Student: The site on our target, 30S ribosomal protein S15 from the Bacillus cereus group, is a helical surface where leucines and aromatic rings lie among glutamines, lysines and glutamates. How can a nanobody cover the greasy parts while satisfying their polar neighbours?

The target is: MGFRNRILPHHEQEANQLLHLLNYSVKKQVLSLQVKNREEYMKWLAKGIVARKQLLDLFKSKKEYDSFIKIRKDMKTNSLFKTEE

The starting nanobody is: QLQLQESGPGLVKPSETLSLTCTVSGGSISNFDYYWSWIRQPPGKGLEWIGHIFAPILTKYNPSLENRVTISVDTSKNQFSLKLSSVTAADTAVYYCARRRDGDSDPLAFDYRGQGTLVTVSS

The predicted pose of the binder on its target:
Amino acid sequence: MGFRNRILPHHEQEANQLLHLLNYSVKKQVLSLQVKNREEYMKWLAKGIVARKQLLDLFKSKKEYDSFIKIRKDMKTNSLFKTEE
Amino acid sequence: QLQLQESGPGLVKPSETLSLTCTVSGGSISNFDYYWSWIRQPPGKGLEWIGHIFAPILTKYNPSLENRVTISVDTSKNQFSLKLSSVTAADTAVYYCARRRDGDSDPLAFDYRGQGTLVTVSS
Repeated sequence: MGFRNRILPHHEQEANQLLHLLNYSVKKQVLSLQVKNREEYMKWLAKGIVARKQLLDLFKSKKEYDSFIKIRKDMKTNSLFKTEE
Repeated sequence: QLQLQESGPGLVKPSETLSLTCTVSGGSISNFDYYWSWIRQPPGKGLEWIGHIFAPILTKYNPSLENRVTISVDTSKNQFSLKLSSVTAADTAVYYCARRRDGDSDPLAFDYRGQGTLVTVSS
């Protein structure tokens, strides 16, 4: 649930799919080690790294949006109470 | 029964962008065991791989086209799309969408393919 607070609402479906892919990639890495398939292991490791990066980009989008909203709110408040501040 | 169906304009003007959509039924585009590909066949020539997407995260394109190609996915509609910019007469071809298994290294290998749609680039 802390995960959802870090994602814009219209990104939730993509974020869930990236998380599922991350989990799937770890499973495939474990299976690849069990059968000693180095190529398959490296392939799924790479896919997991990309999925993680894209998920972090979605977190960054939420952070940037929240920052923008706070700045706009502060500008409005400062305009109303300019002489007090 | 997985089915793939291409849709989009059959005529595109030179220098404009060719845009096609592949609608997938009978299976999920989000299945991590598969890549979703665009292929084309110019008149009188063999098949040419355009690129693929591993939804939602990885695209790979034919190096000869990569500066003009975008492949994207809409998982809510179970669709993936091709955009090819700055088209010329050389881009006239039958365009196919296709599914390839993750373990297959041949970009033209596929287990399912659409019927194809002719796109003509002409003034």

Tutor: Every structure and outcome here is computed, and none is confirmed by experiment. Numbering runs sequentially along each chain, with no antibody scheme. Initially, the binder's Phe32 in CDR1 rests on target His20, Leu21 and Tyr24. In CDR2, Phe54 meets target Leu21, Trp44 and Lys47, while Pro56 and Ile57 cover target Leu18. Binder Asp33, Tyr35 and Thr75 hydrogen-bond to target Tyr24, Lys47 and Gln13, respectively, and Asp102 in CDR3 forms salt bridges with target Lys43 and Lys47. Each mutant is compared with the template, the best design so far.

Student: Does the mutant with Ser30Lys and Pro56Thr bind more tightly or more loosely than the start?

Tutor: More tightly, by prediction, so it becomes the template. In CDR1, Ser30 only grazes target Gln17, whereas Lys30 lies against it and makes a backbone hydrogen bond. Thr56 gives up proline's packing on target Leu18 and just brushes Gln17, which gains a backbone hydrogen bond from binder Ala55. Better engagement of that glutamine may explain the gain, though this pair cannot show which mutation is responsible.

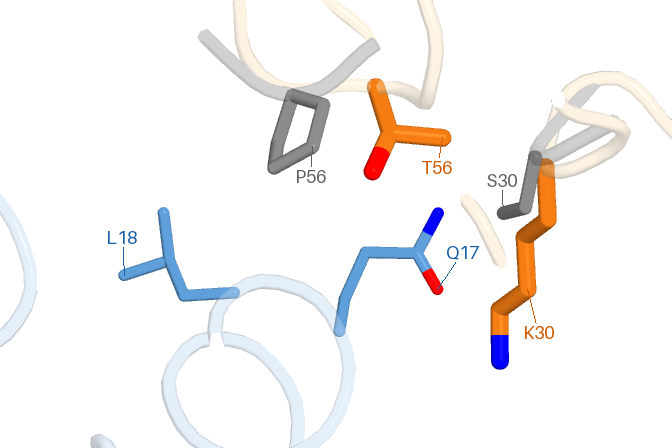
Ser30Lys and Pro56Thr near target Gln17 and Leu18, with old side chains gray, new ones orange and target residues blue. Only one of the repeated predictions is pictured each time, with dashes for its possible hydrogen bonds; the text follows the consensus of the predictions, so the two can differ.

Student: Do Phe32Ile and Asp102Gln leave binding unchanged?

Tutor: No, predicted binding drops sharply, and the mutant has no reliable placement. It loses the ring covering target Gln17, His20, Leu21 and Tyr24, along with the charge paired with target Lys43 and Lys47. Either loss could be to blame.

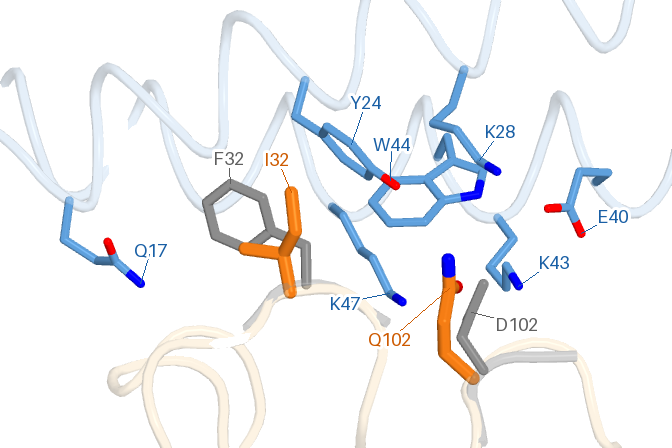
Phe32Ile and Asp102Gln laid onto the template's pose, with target residues including Tyr24, Lys43 and Lys47.

Student: Would Ala55Gly with Ile57Met be worth keeping?

Tutor: No, modelled binding declines. Gly55 keeps the backbone hydrogen bond to target Gln17, and Met57 touches target Gln17 and Leu18 as isoleucine does. The contacts offer no explanation, although both replacements are more flexible and might loosen CDR2.

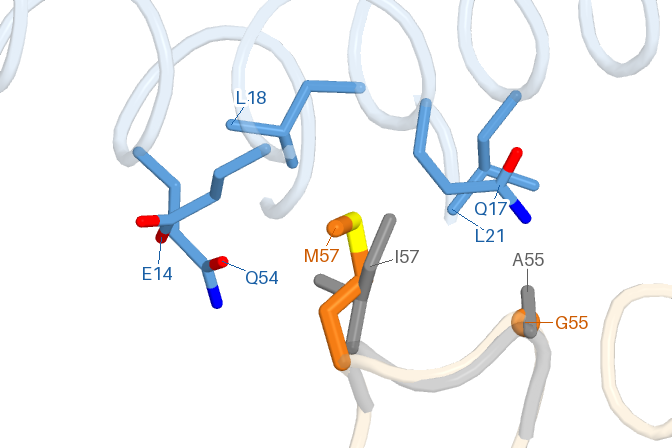
Ala55Gly and Ile57Met beside target Gln17, Leu18, Leu21 and Gln54.

Student: Which way does affinity move with Gly103Asp?

Tutor: Computed affinity stays about level, so the template stands. Either residue at this CDR3 position only skims target Lys43. Binder Asp102 gains a backbone hydrogen bond to that lysine, but the added carboxylate forms no salt bridge.

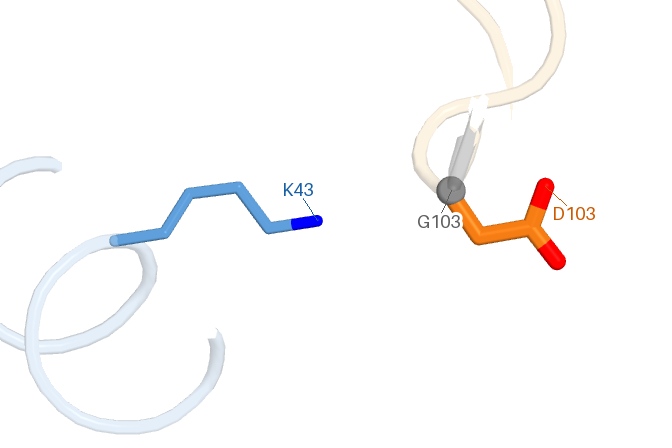
Gly103Asp beside target Lys43.

Student: Does the mutant with Tyr35Glu and Leu58Asp bind more tightly than the template?

Tutor: No, it is predicted to bind far more weakly, with no dependable pose. In the template, Tyr35 hydrogen-bonds to target Lys47, and Leu58 nestles against target Leu21, Lys47 and Val50. Acids might seem suited to a lysine, but burying one among hydrocarbon side chains is probably costly. The two effects cannot be separated here.

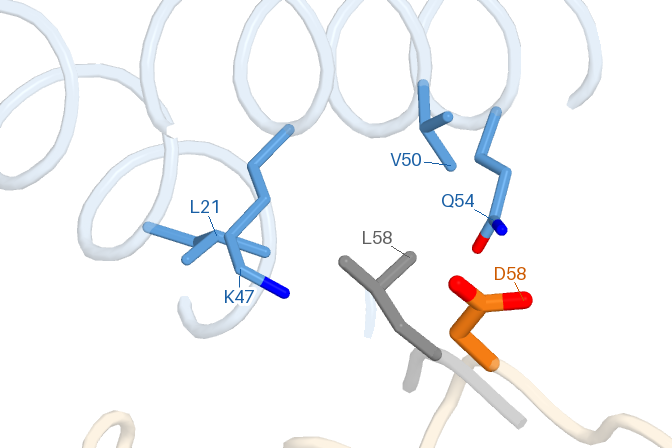
Leu58Asp among target Leu21, Lys47, Val50 and Gln54.

Student: After Ile57Arg, does the nanobody bind more or less avidly?

Tutor: Less avidly, the prediction suggests, and its position on the target becomes uncertain. Ile57 sits against target Gln17 and Leu18, where a long, charged side chain plausibly fits less well than a compact, nonpolar one.

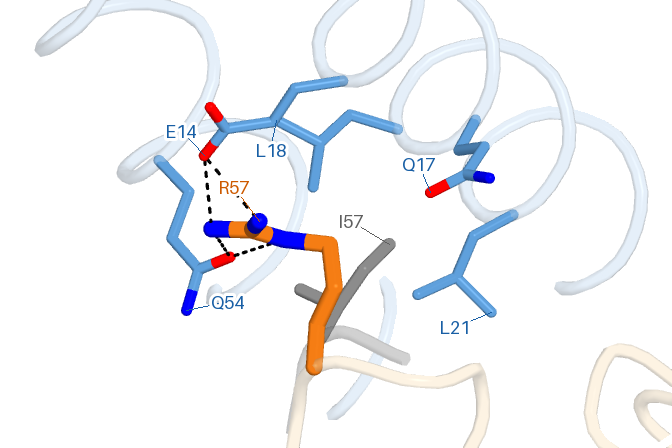
Ile57Arg near target Glu14, Gln17, Leu18 and Gln54.

Student: Is binding tighter or looser with Lys30Ser?

Tutor: Looser, in the model. Serine retains the backbone hydrogen bond to target Gln17 but loses the packing against it, and binder Leu58 loses contact with target Val50. This reversal isolates a benefit from Lys30, probably because its long chain can lie along the glutamine.

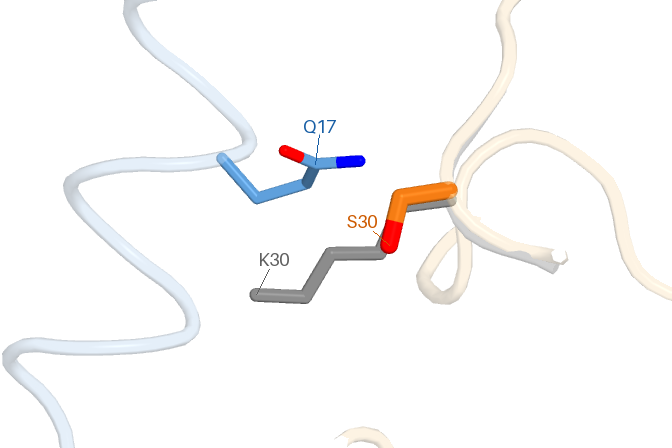
Lys30Ser beside target Gln17.

Student: Does binding stay the same with Ile57Ser?

Tutor: No, it is expected to go down. Serine hydrogen-bonds to target Gln54 but gives up the packing on target Gln17 and Leu18. Gln17 also loses its packing with binder Lys30 and its bond to binder Ala55, which now touches target Leu21. The new contacts apparently do not repay those losses.

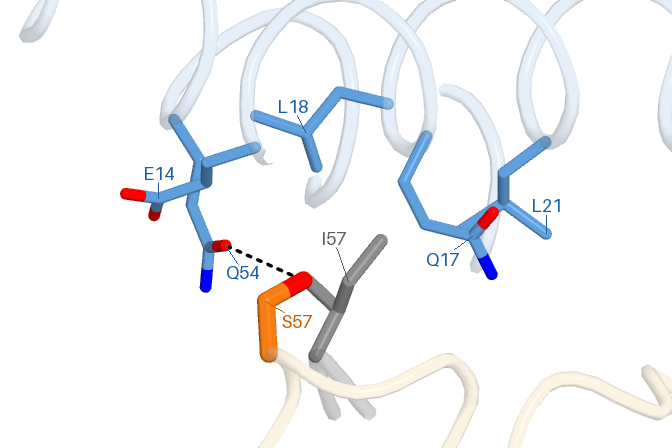
Ile57Ser near target Gln17, Leu18, Leu21 and Gln54.

Student: Are Lys30Arg and Ile57Val worth adopting together?

Tutor: Not especially; predicted binding barely changes, and the template stays. Arg30 keeps the backbone bond to target Gln17 and trades packing for a further hydrogen bond. Val57 still meets target Gln17 and Leu18 and adds a backbone hydrogen bond to target Gln54, while binder Asp33 loses its bond to target Tyr24. Gains and losses may cancel.

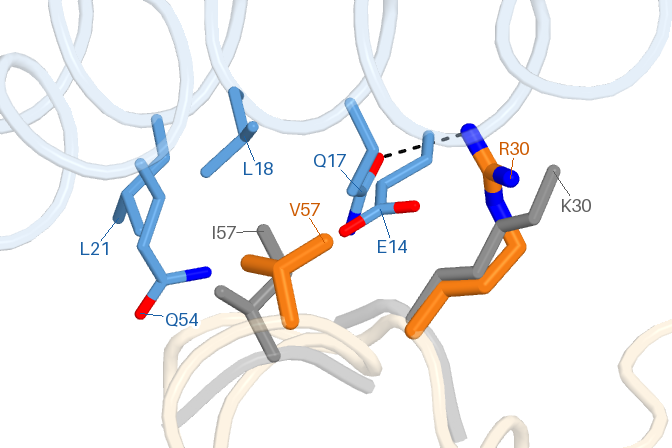
Lys30Arg and Ile57Val with target Gln17, Leu18 and Gln54.

Student: Where does Phe54Asp take the affinity?

Tutor: Steeply downward, by prediction, and no convincing complex emerges. The phenylalanine ring lies against target Leu21, Trp44 and Lys47. A small carboxylate presumably cannot replace that broad nonpolar surface, even with a lysine nearby.

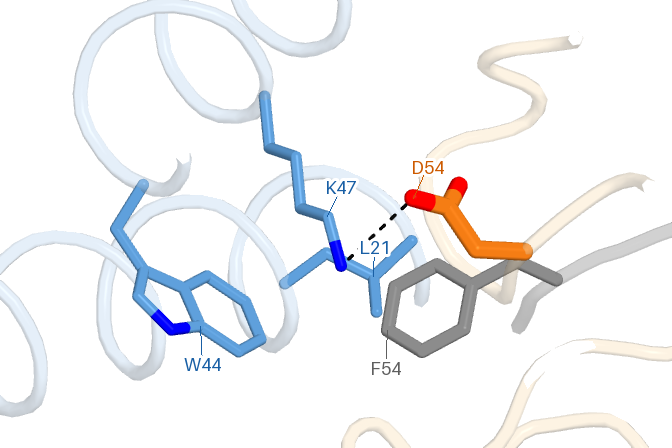
Phe54Asp facing target Leu21, Trp44 and Lys47.

Student: Does the Ile29Leu mutant bind more tightly?

Tutor: Yes, it is modelled as tighter and becomes the template. Neither residue at this CDR1 position makes lasting contact with the target, and binder Asp102 even loses its salt bridge to target Lys47. The contacts do not explain the gain; leucine might support the loop differently.

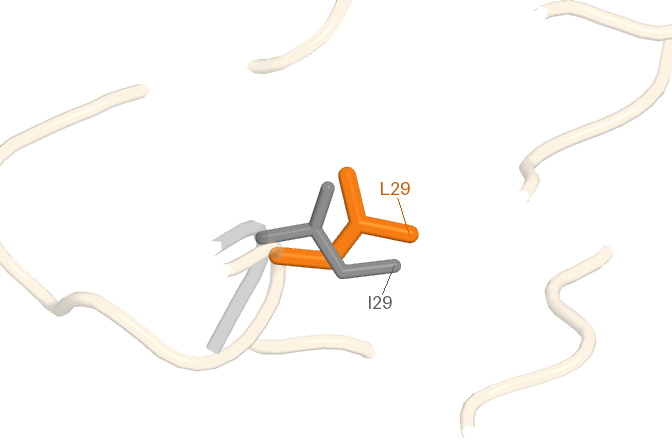
Ile29Leu, with no target residue near enough to draw.

Student: Is the target held more or less avidly after Asp33Ile?

Tutor: Far less avidly, according to the prediction, which finds no trustworthy pose. Asp33 only brushes target Tyr24 in this template, so direct contact hardly accounts for it. CDR1 may need a charged or polar residue here, or may tolerate isoleucine's branching poorly.

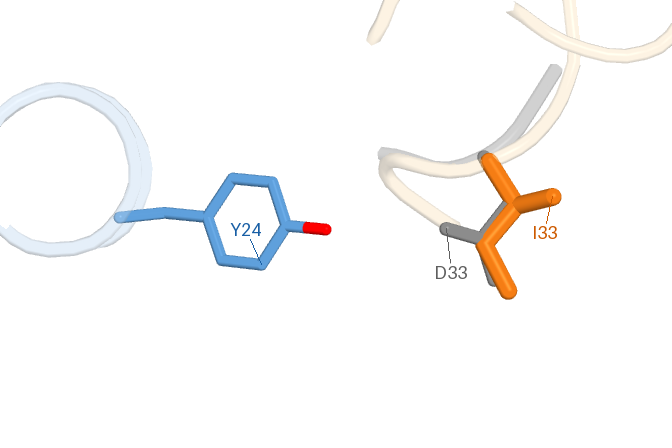
Asp33Ile beside target Tyr24.

Student: Do Asp33Gln and Phe54Leu tighten or loosen binding?

Tutor: They loosen it greatly in the model, leaving the placement unresolved. Glutamine removes the charge near target Tyr24, and leucine removes the flat ring against target Leu21, Trp44 and Lys47. Merely staying polar at one position and greasy at the other seems insufficient, but either mutation could dominate.

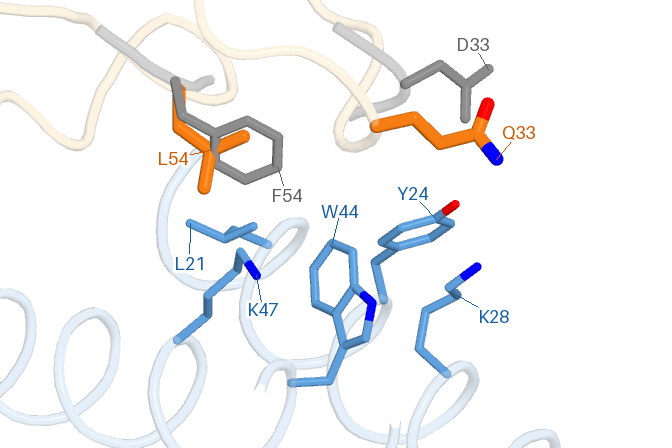
Asp33Gln and Phe54Leu near target Leu21, Tyr24, Trp44 and Lys47.

Student: Does Thr56Pro leave binding as it is?

Tutor: No, computed binding falls. Proline presses on target Gln17, which threonine only grazes, and binder Ile57 leaves Gln17 for target Ala51 and Gln54, gaining a backbone hydrogen bond to the latter. Meanwhile binder Ala55 loses its bond to Gln17, and binder Leu58 comes off target Leu21. Proline's constrained backbone may hold CDR2 in a less suitable shape.

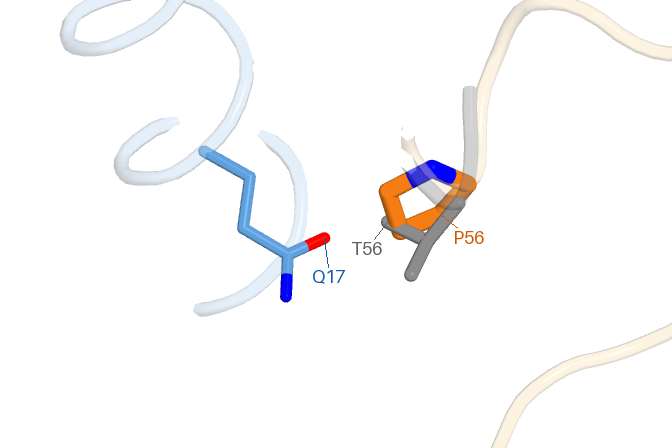
Thr56Pro beside target Gln17.

Student: Would Ile57Val alone be worth keeping?

Tutor: Yes, predicted binding improves, and it joins the template. Valine lets go of target Leu21, keeps target Gln17 and Leu18, and gains a backbone hydrogen bond to target Gln54. Binder Asp102 also recovers its salt bridge with target Lys47. A slightly smaller nonpolar branch may seat the loop better. The earlier neutral result includes Lys30Arg and lacks Ile29Leu, and either difference could matter.

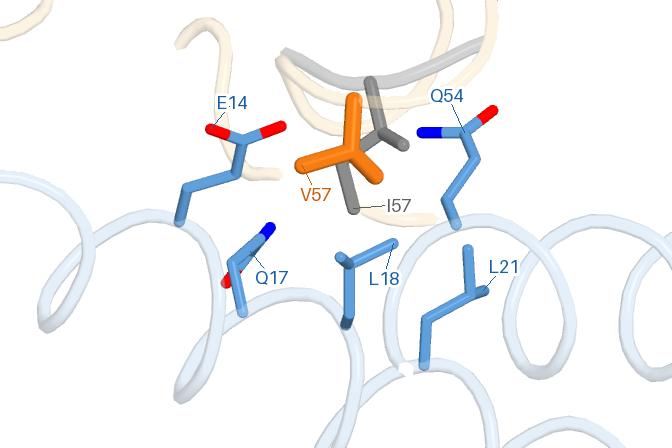
Ile57Val among target Gln17, Leu18, Leu21 and Gln54.

Student: In which direction does Asp33Glu move affinity?

Tutor: Hardly anywhere, by prediction, so Asp33 stays. Glutamate loses the faint touch on target Tyr24, and binder Phe54 slips off target Leu21. Since glutamate is tolerated and isoleucine is not, charge or polarity may matter more here than contact with the tyrosine.

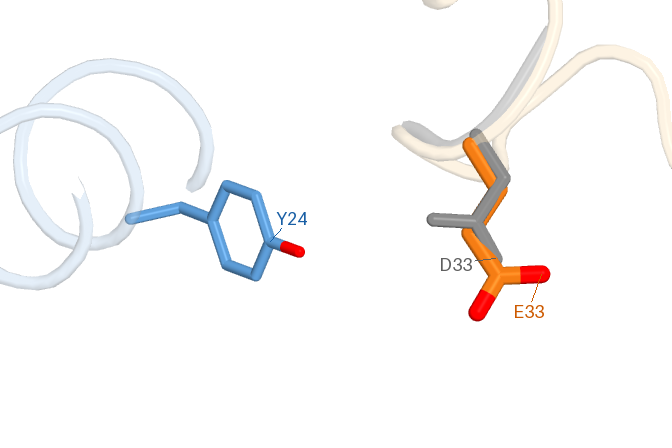
Asp33Glu near target Tyr24.

Student: Do Leu58Val and Asp102Ile give tighter binding?

Tutor: No, modelled binding is much weaker, with no credible docking. Valine shortens the side chain reaching target Leu21, Lys47 and Val50. Isoleucine removes a like charge near target Glu40, but also sacrifices the salt bridges to target Lys43 and Lys47. Any relief from repulsion appears outweighed, though neither mutation can be blamed alone.

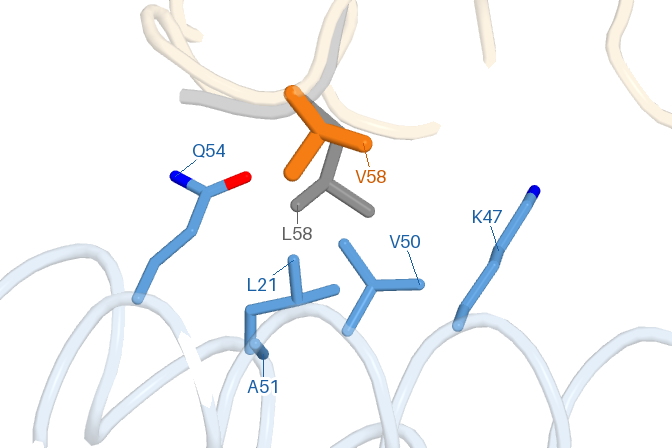
Leu58Val laid onto the template's pose, near target Leu21, Lys47, Val50 and Ala51.

Student: With Asn31Ser and Arg101Asp, is binding more or less avid?

Tutor: More avid, the model suggests, and both are carried forward. Neither position, in CDR1 and CDR3 respectively, touches the target consistently before or after, so contacts give no reason. Replacing a positive charge with a negative one beside binder Asp102 might suit the target's lysines, but the serine could equally contribute.

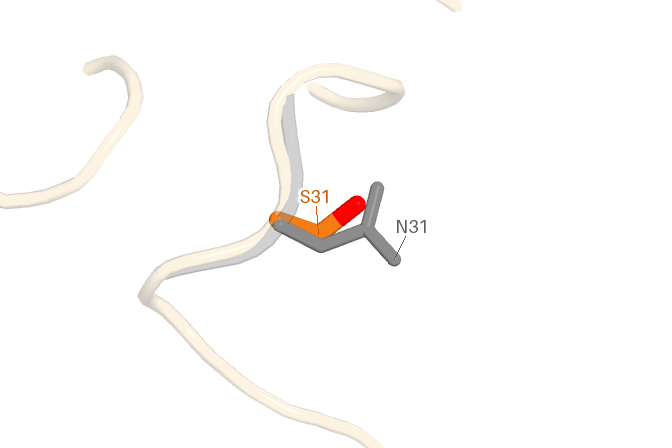
Asn31Ser, with no target residue close enough to show.

Student: Which design is best overall?

Tutor: The one carrying Ile29Leu, Ser30Lys, Asn31Ser, Pro56Thr, Ile57Val and Arg101Asp. It is predicted to bind far better than the start, with a confidently modelled interface.

Its sequence is: QLQLQESGPGLVKPSETLSLTCTVSGGSLKSFDYYWSWIRQPPGKGLEWIGHIFATVLTKYNPSLENRVTISVDTSKNQFSLKLSSVTAADTAVYYCARRDDGDSDPLAFDYRGQGTLVTVSS

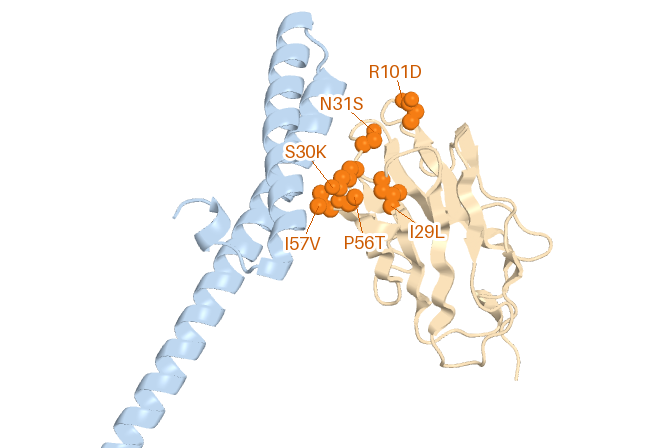
The whole final complex, with the target pale blue, the binder pale orange and side chains that differ from the start as orange spheres.

Student: What does this target want from a binder?

Tutor: The predictions favor a nonpolar centre with polar partners around it. Binder Phe32, Phe54 and Leu58 surround target Leu21 and extend to its neighbours Tyr24, Trp44 and Val50. Binder Tyr35 and Asp102 offer a hydrogen bond and a negative charge to target Lys47, with Asp102 also reaching target Lys43. Of these binder residues, only Phe54 is mutated alone, so the case for the others is less direct.

Around target Gln17, Leu18 and Gln54, they favor a long side chain such as lysine at binder position 30, threonine over proline at 56, and a small, branched, nonpolar residue at 57, with backbone hydrogen bonds from Lys30, Ala55 and Val57. Positions with little or no contact count too, with leucine preferred at 29 and either acid accepted at 33. They disfavor acids in the nonpolar centre, arginine or serine at 57, isoleucine at 33, and combinations that remove the interface's aromatic rings or the charge of Asp102.